# Design review: a minibinder against a probable inosine/xanthosine triphosphatase

Target, a probable inosine/xanthosine triphosphatase: MKLPKRENFTQQAKELIIVGSLNPVKLQSTEDAFTLAFDRSFHITGVNVPSGVSDQPFGAEETLLGAQNRAKSAKAAFPEADYWVGVEGGVEEDARGLFAFAWVWVLNKNGKHGQAKTSTFYLPEKVAELVKGGMELGQADDEVFSEDNSKQKGGSVGILTKGKLNRTEYYQQAVLLALIPFLQKNLYK

Starting design, a 67-residue minibinder: NYNDDVYELFKLIKEKKKDAIREKLVEAIARNKDNPVLMKMLEQLAEYFQFKIEELIELAEEEEDDD

This is the structural model for those sequences.
Amino acid sequence: MKLPKRENFTQQAKELIIVGSLNPVKLQSTEDAFTLAFDRSFHITGVNVPSGVSDQPFGAEETLLGAQNRAKSAKAAFPEADYWVGVEGGVEEDARGLFAFAWVWVLNKNGKHGQAKTSTFYLPEKVAELVKGGMELGQADDEVFSEDNSKQKGGSVGILTKGKLNRTEYYQQAVLLALIPFLQKNLYK
Amino acid sequence: NYNDDVYELFKLIKEKKKDAIREKLVEAIARNKDNPVLMKMLEQLAEYFQFKIEELIELAEEEEDDD
Repeated sequence: MKLPKRENFTQQAKELIIVGSLNPVKLQSTEDAFTLAFDRSFHITGVNVPSGVSDQPFGAEETLLGAQNRAKSAKAAFPEADYWVGVEGGVEEDARGLFAFAWVWVLNKNGKHGQAKTSTFYLPEKVAELVKGGMELGQADDEVFSEDNSKQKGGSVGILTKGKLNRTEYYQQAVLLALIPFLQKNLYK
Repeated sequence: NYNDDVYELFKLIKEKKKDAIREKLVEAIARNKDNPVLMKMLEQLAEYFQFKIEELIELAEEEEDDD
């Protein structure tokens, strides 16, 4: 502990989280997950950093690398924070179709990391065709659903669940799971 | 742009130039006051540096009036 006055600085020195994105959904998801995980509030802000991967990642490895790169680039941009978070959405194809997910990567200032993936869900064939043809998932959603869902703003998961699971809630669970190594310090290195 | 403002803020923090950080926050607020998402991010940074966001907003508005 290097705080001059531990009690006062703990409350006055709210920790700072940098998200490697300016996307307000990613910031809100991160804030909600950290607040829930640690039972305290945080300062949270974002920085626009490159993912280092394609704009529409294909496969779990490319998507994970994107999340990792965003967290590391956020740390490089502002090393005097307490946590750095990357969130990267991606798709992958199997025998049943094209499915969507996101990876989360969390770093703390001691070099410890956590990682988690969201649950997956399969995309409609019309959306999958556009994405496999080179369109980003968000653009494909707009193309397919613009006439049917004029007010949908929750990404694929929000549109396809008719608002029952919004994108903030969807990412929040993955961020919370990525925090497990920080909640169970003696069980993870 | 906003990213450039943020990167300069982080540099000023490393150099421990508190008055320069305050001035940069005022400039960033003036530039982005019509963007609620970016304003929320700037408010978080201001609070982290223990500035009163209301004072920074007032100063940003005064800079516009001087033009």

The site centered on the target strand running from His43 to Gly46 and the loop residues Val47 and Asn48 that follow it. Around these lay a hydrophobic patch formed by Leu22, Pro24 and Leu27, and a second surface formed by Leu16, Ala77, Phe78 and Glu80. The binder's helix 3 lay against the strand and the hydrophobic patch, while its helix 1 ran from target Asn48 toward Glu80.

All structures and effects on binding described here were inferred by computation, and none was observed in an experiment. In each round, a script changed the incumbent, meaning the best design so far, and the variant was compared with it. Changes were carried forward only when the variant scored higher.

## The central strand and Asn48

Round 1 made the change Met41Val, and the variant scored far below the starting design. Binder Met41, in helix 3, had rested against target Leu22 and Leu27 and made a backbone hydrogen bond with Thr45. The variant could not be placed reliably on the target, so its contacts were unknown. Valine is shorter than methionine and less suited to a helix, and either property may have mattered.

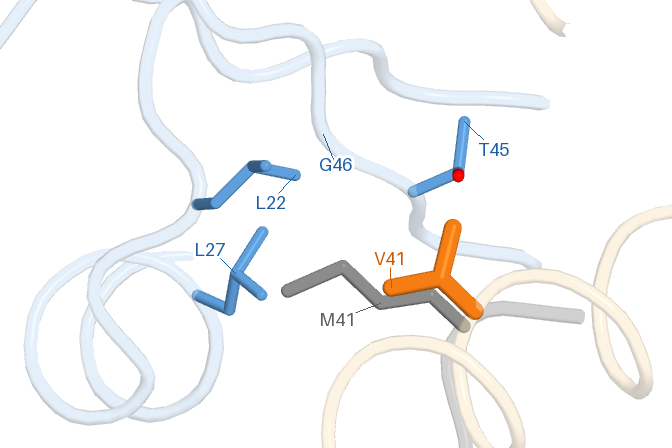
Met41Val is shown with target Leu22, Leu27, Thr45 and Gly46, with the old side chain in gray, the new one in orange and the target's residues in blue. These views use one predicted model apiece and draw its polar contacts as dashes; only those that persist from model to model count as bonds in the text.

In round 2, Asn3Trp + Glu47His was predicted to bind much more weakly. Binder Asn3, early in helix 1, had lain against target Asn48 and hydrogen-bonded to its backbone, whereas binder Glu47 in helix 3 had only grazed target His43. No dependable binding geometry emerged. Replacing a small amide with a bulky indole seemed the likelier cause, though the two changes were not separated.

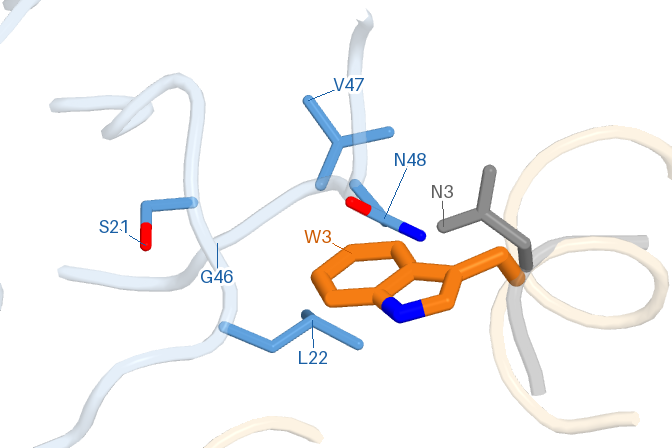
Asn3Trp is shown with the variant laid onto the earlier design's pose, beside target Leu22, Val47 and Asn48.

Round 3 combined Asn3Pro + Gln44Met and scored far below the incumbent. Binder Gln44, in helix 3, had hydrogen-bonded to target His43 and to the backbone of Ile44, and had also leaned on Ile44. Neither proline nor methionine has a side-chain amide, so both positions lost their hydrogen-bonding groups. That may be why the variant's placement was uncertain.

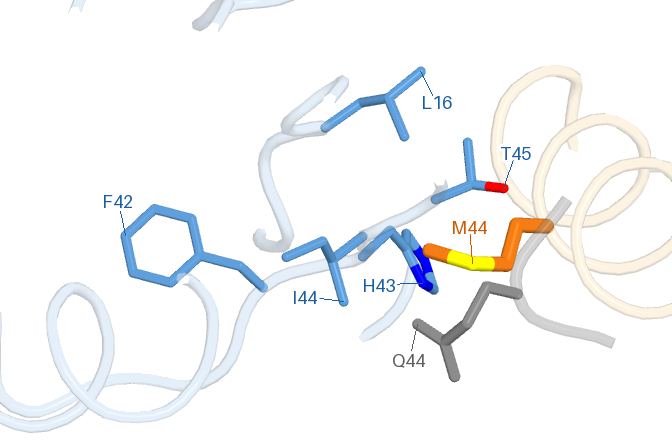
Gln44Met is shown with target His43, Ile44 and Thr45.

Round 4 tested Gln44Met alone, which was predicted to destabilize the complex severely. Again there was no trustworthy model of the bound state, so this change was damaging even without the proline. Methionine has about the reach of glutamine, which suggested that the polar bonds to the target strand mattered more than filling the space.

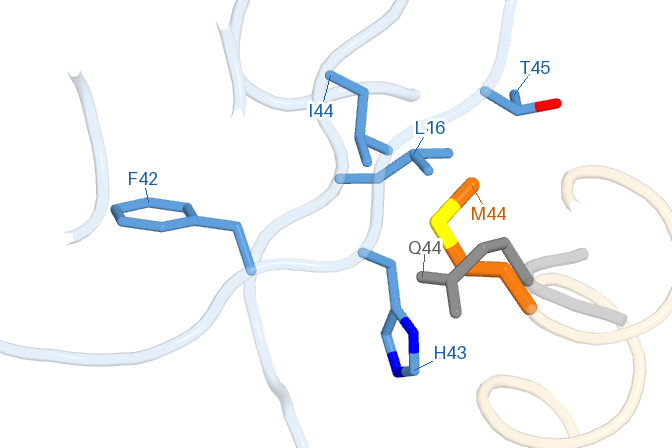
Gln44Met is shown with the variant superimposed on the earlier design's pose, near target Phe42, His43 and Ile44.

## The binder loop after helix 3

Round 5 introduced Gln50Gly, which scored above the starting design and became the incumbent. Neither glutamine nor glycine at this loop position kept a lasting contact with the target. The differences appeared in helix 1, where binder Val6 gained contact with target Phe78, and binder Phe10 traded target Ala77 for Glu80. Glycine allows backbone angles that other residues resist, so it may have let the helices settle differently, but any such effect was indirect.

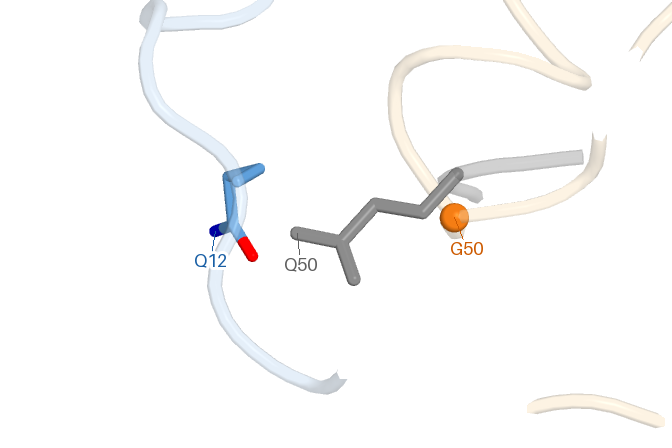
Gln50Gly is shown with target Gln12.

## The start of helix 1

In round 6, Asn3Asp was predicted to bind more weakly than the new incumbent. Binder Asp3 still hydrogen-bonded to target Asn48, but the bond to its backbone and the packing against it were gone. The binder shifted, and its Phe10 left target Glu80. Asparagine's side chain can donate a hydrogen bond while aspartate's normally only accepts, which may explain the difference.

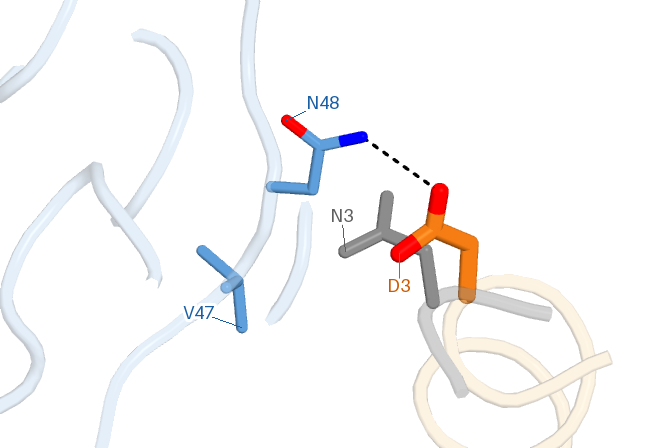
Asn3Asp is shown beside target Val47 and Asn48.

Round 7 tried Asn3Leu, and it scored below the incumbent. Binder Leu3 made a backbone hydrogen bond with target Asn48 but did not nestle against that residue. The binder moved here too, bringing its Val6 onto target Ala77. With both a charged and a nonpolar substitute of similar size scoring lower, the position appeared to favor the amide itself.

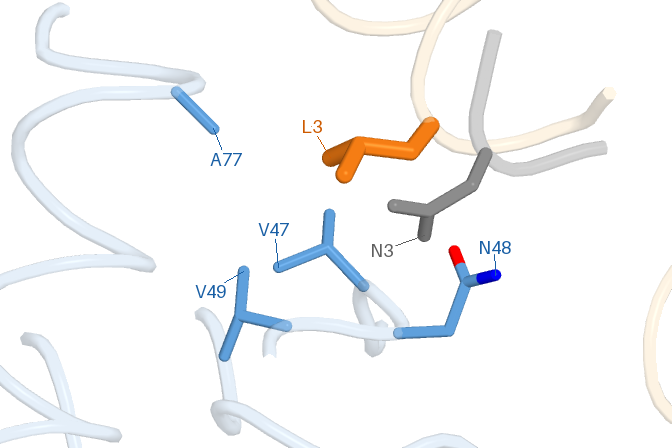
Asn3Leu is shown among target Val47, Asn48, Val49 and Ala77.

## Helix 3 around target His43 and Leu16

Glu47Asn, in round 8, was predicted to destabilize the complex. Old and new residues alike only brushed target His43, although binder Met41 lost its packing against target Thr45. The local contacts did not explain the result. One possibility was that asparagine, a poorer helix former than glutamate, loosened helix 3.

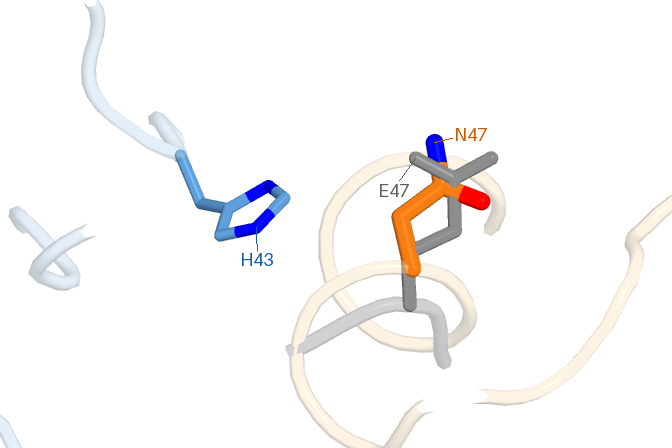
Glu47Asn is shown next to target His43.

Round 9 repeated Gln44Met, now alongside Gly50, and scored far below the incumbent. As before, the variant had no convincing position on the target. The altered loop evidently did not make up for removing the amide that had bonded to target His43 and Ile44.

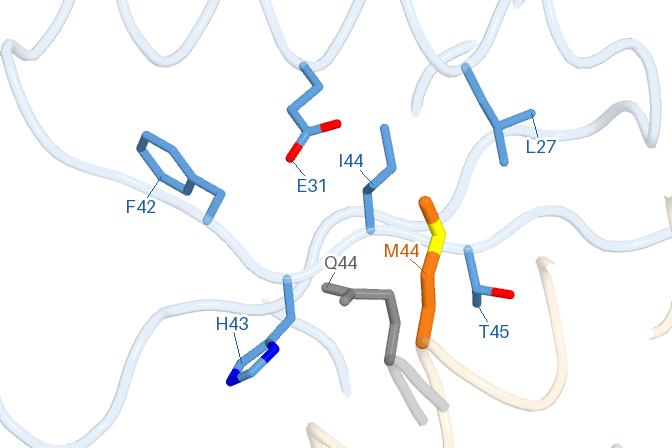
Gln44Met is shown with target Leu27, Glu31, His43 and Ile44.

With Tyr48Leu in round 10, the design was predicted to bind more weakly. Binder Tyr48 had spanned target Leu16 and His43, but leucine reached only His43. The binder shifted and formed new hydrogen bonds, including its Tyr2 to target Thr45 and its Lys40 to target Gln28. Meanwhile binder Met41 lost its backbone bond with target Thr45, and binder Leu45 left target Phe78. The added bonds apparently could not offset these losses.

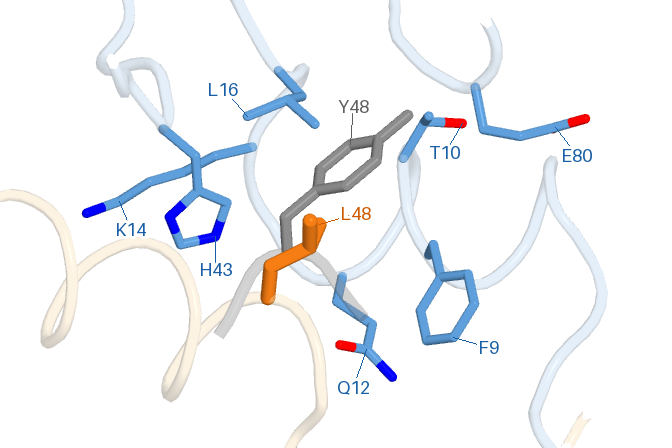
Tyr48Leu is shown among target Phe9, Leu16, His43 and Glu80.

Round 11 paired Val37Glu + Gln44Met, which was predicted to destabilize the complex greatly. Binder Val37 had sat on target Pro24, a nonpolar partner that would offer little to a carboxylate. No reliable complex was obtained, but Gln44Met alone had already had that effect, so the round said little about position 37.

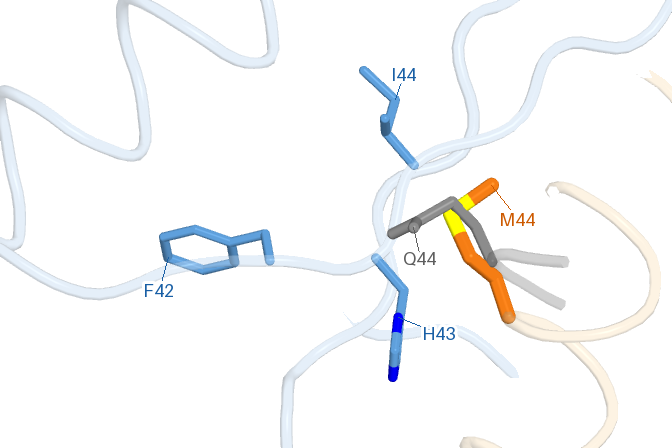
Gln44Met is shown against target Phe42, His43 and Ile44.

In round 12, Ile13Val + Tyr48Met scored far below the incumbent. Binder Met48 kept contact with target Leu16 and His43, while the shorter Val13 in helix 1 gave up isoleucine's contacts with target Phe78 and Glu80. The binder repositioned, bringing its Tyr7 onto target Phe78 and moving its Phe10 from target Glu80 to Leu16. Binder Met41 and Gln44 lost their hydrogen bonds with target Thr45 and His43, respectively. This looser hold on the strand may have contributed, but it could not be assigned to either change.

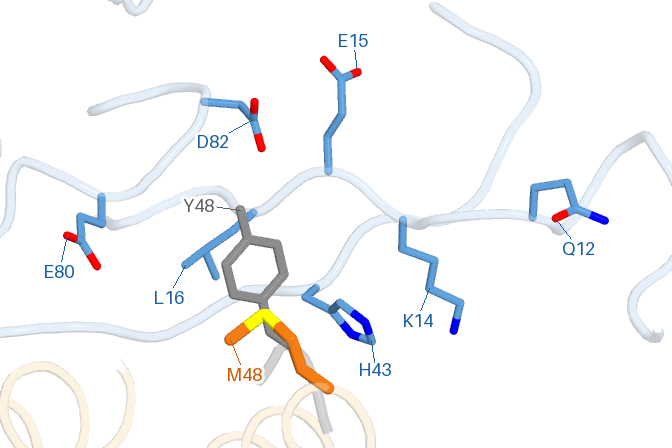
Tyr48Met is shown with target Lys14, Leu16, His43 and Glu80.

Round 13 brought Val37Leu + Tyr48Phe, predicted to bind more weakly. Binder Leu37 still met target Pro24, binder Phe48 still covered target Leu16 and His43, and binder Tyr2 gained a hydrogen bond to target Thr45. The contacts thus offered no clear explanation. Every replacement at position 48 lacked the tyrosine hydroxyl, but here the extra bulk at position 37 could equally have been responsible.

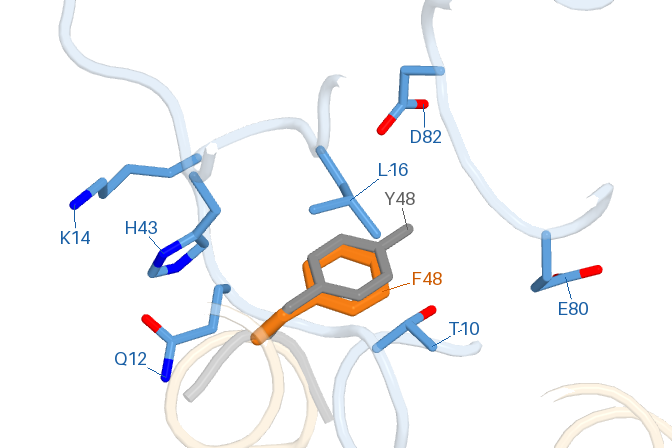
Tyr48Phe is shown near target Leu16, His43, Glu80 and Asp82.

## Helix 1 along target Ala77 to Glu80

Round 14 made the changes Tyr7Arg + Ile13Leu, and the variant scored above the incumbent and replaced it. Binder Tyr7 had touched target Ala77, whereas Arg7 lay against target Phe78. Binder Leu13 held neither of isoleucine's contacts with target Phe78 and Glu80. In the shifted complex, binder Phe10 reached target Leu16 and Ile18, and binder Asn3 met target Phe78. This added packing may have outweighed the loss of binder Met41's contacts with target Thr45 and of binder Gln44's bond to target His43. Neither change was tested alone.

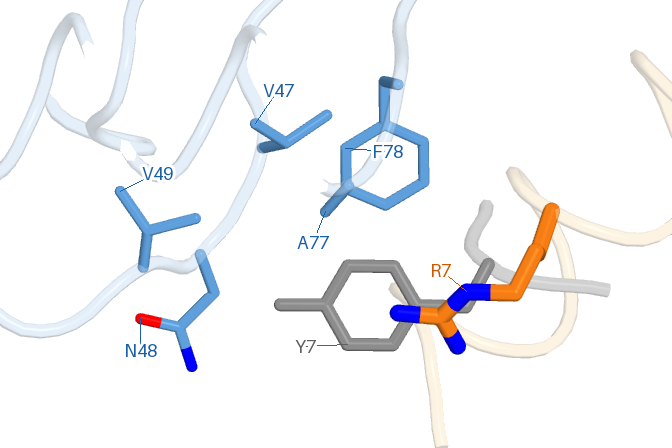
Tyr7Arg is shown with target Val47, Asn48, Ala77 and Phe78.

In round 15, Arg7Tyr + Lys14Arg was predicted to bind more tightly and became the incumbent, retaining Leu13 and Gly50. The restored binder Tyr7 covered both target Ala77 and Phe78. Binder Lys14 had scarcely reached target Glu80, but Arg14 lay against it, formed a salt bridge with it and hydrogen-bonded to the backbone of target Ala77. Arginine's broad guanidinium group can serve a carboxylate and a backbone carbonyl at once, which made it a plausible contributor, though it was not isolated from the change at position 7.

Elsewhere, binder Phe10 exchanged target Ile18 for Phe78, binder Leu13 reached target Glu80, and binder Lys40 bonded to target Gln28. Binder Asn3 and Val37 lost touch with target Phe78 and Leu22, respectively.

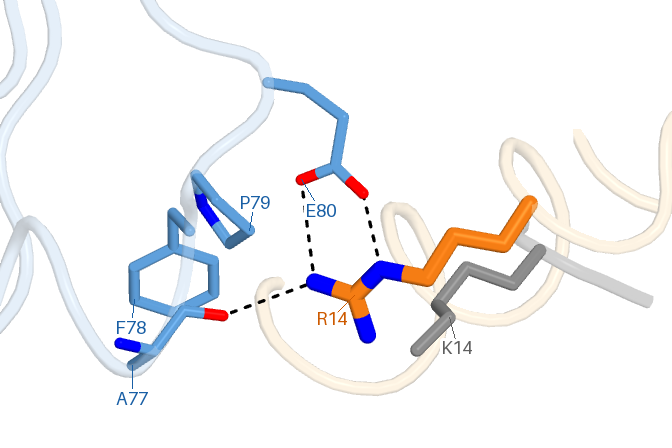
Lys14Arg is shown beside target Ala77, Phe78, Pro79 and Glu80.

## Target Thr45 and both ends of helix 1

Round 16 tested Asn3His + Leu45Met, which scored far below the incumbent. Binder His3 lay on target Phe78 and lacked asparagine's contacts with target Asn48, while binder Met45 rested on target Thr45 as leucine had. Binder Tyr2 gained a hydrogen bond to Thr45, but binder Met41 lost its own, and binder Tyr7 left target Ala77. The result fitted the earlier preference for Asn3, although a cost from Met45 could not be excluded.

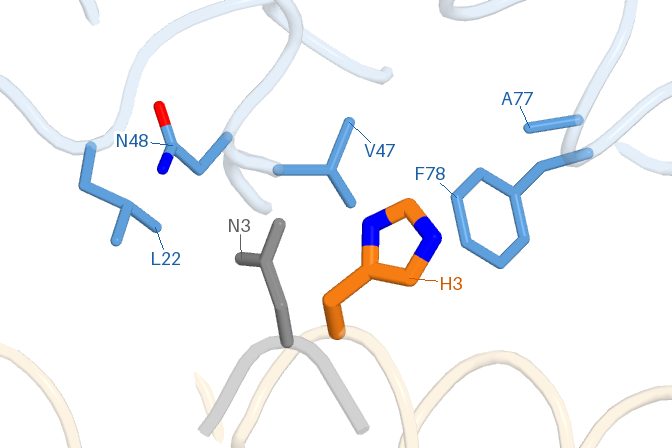
Asn3His is shown among target Leu22, Asn48, Ala77 and Phe78.

Tyr2Phe + Arg14Leu, in round 17, was predicted to destabilize the complex sharply. Binder Phe2 kept tyrosine's contact with target Leu22. Binder Leu14 still touched target Glu80 but could form neither the salt bridge nor the bond to target Ala77. Binder Phe10 and Leu13 came away from target Phe78 and Glu80, respectively, and binder Met41 swapped its hydrogen bond with target Thr45 for packing. Losing arginine's polar contacts seemed the likelier cause, though the changes were made together.

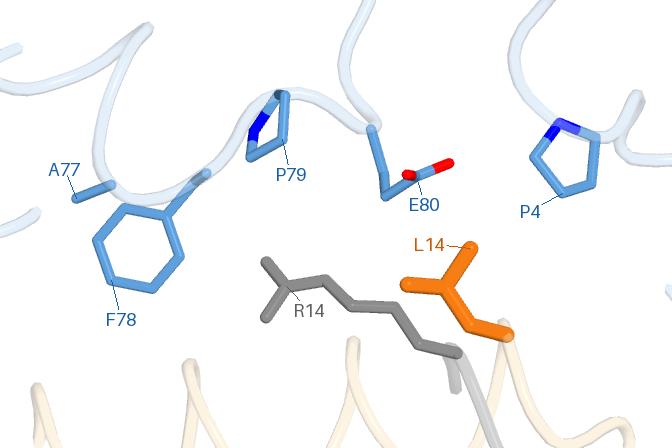
Arg14Leu is shown with target Ala77, Phe78, Pro79 and Glu80.

## The interface as a whole

The best design came from round 15. It carried Ile13Leu + Lys14Arg + Gln50Gly, scored far above the start and had a confidently predicted interface.

Its sequence: NYNDDVYELFKLLREKKKDAIREKLVEAIARNKDNPVLMKMLEQLAEYFGFKIEELIELAEEEEDDD

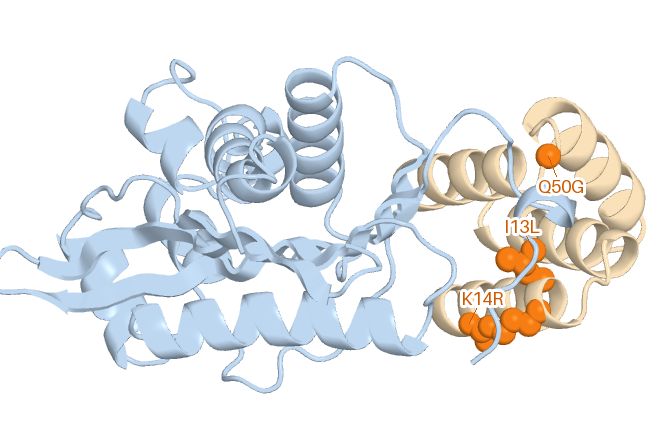
The whole final complex is shown with the target in pale blue, the binder in pale orange and the side chains that differ from the start as orange spheres.

On binder helix 3, the predictions favored a long, flexible hydrophobic residue, Met41, against target Leu22 and Leu27, and an amide, Gln44, bonded to target His43 and the Ile44 backbone. These had the strongest support from single changes. They also favored binder Tyr48, whose ring covered target Leu16 and His43 and which, in the best design, hydrogen-bonded to the backbone of target Glu80. Binder Val37 and Leu45 added nonpolar packing, though neither was varied alone.

On binder helix 1, the predictions favored the small amide of Asn3 at target Asn48, the aromatic Tyr7 and Phe10 around target Phe78, and Leu13 and Arg14 at target Glu80. The evidence for positions 7, 13 and 14 came from paired changes, and Phe10 was never varied. Away from the contact surface, glycine was preferred to glutamine at binder position 50.

The predictions argued against shortening Met41 to valine, removing the amide at position 3 or 44, putting asparagine at position 47, or replacing Tyr48 with leucine. Less directly, they also argued against a nonpolar residue at position 14, where a positive charge could pair with target Glu80.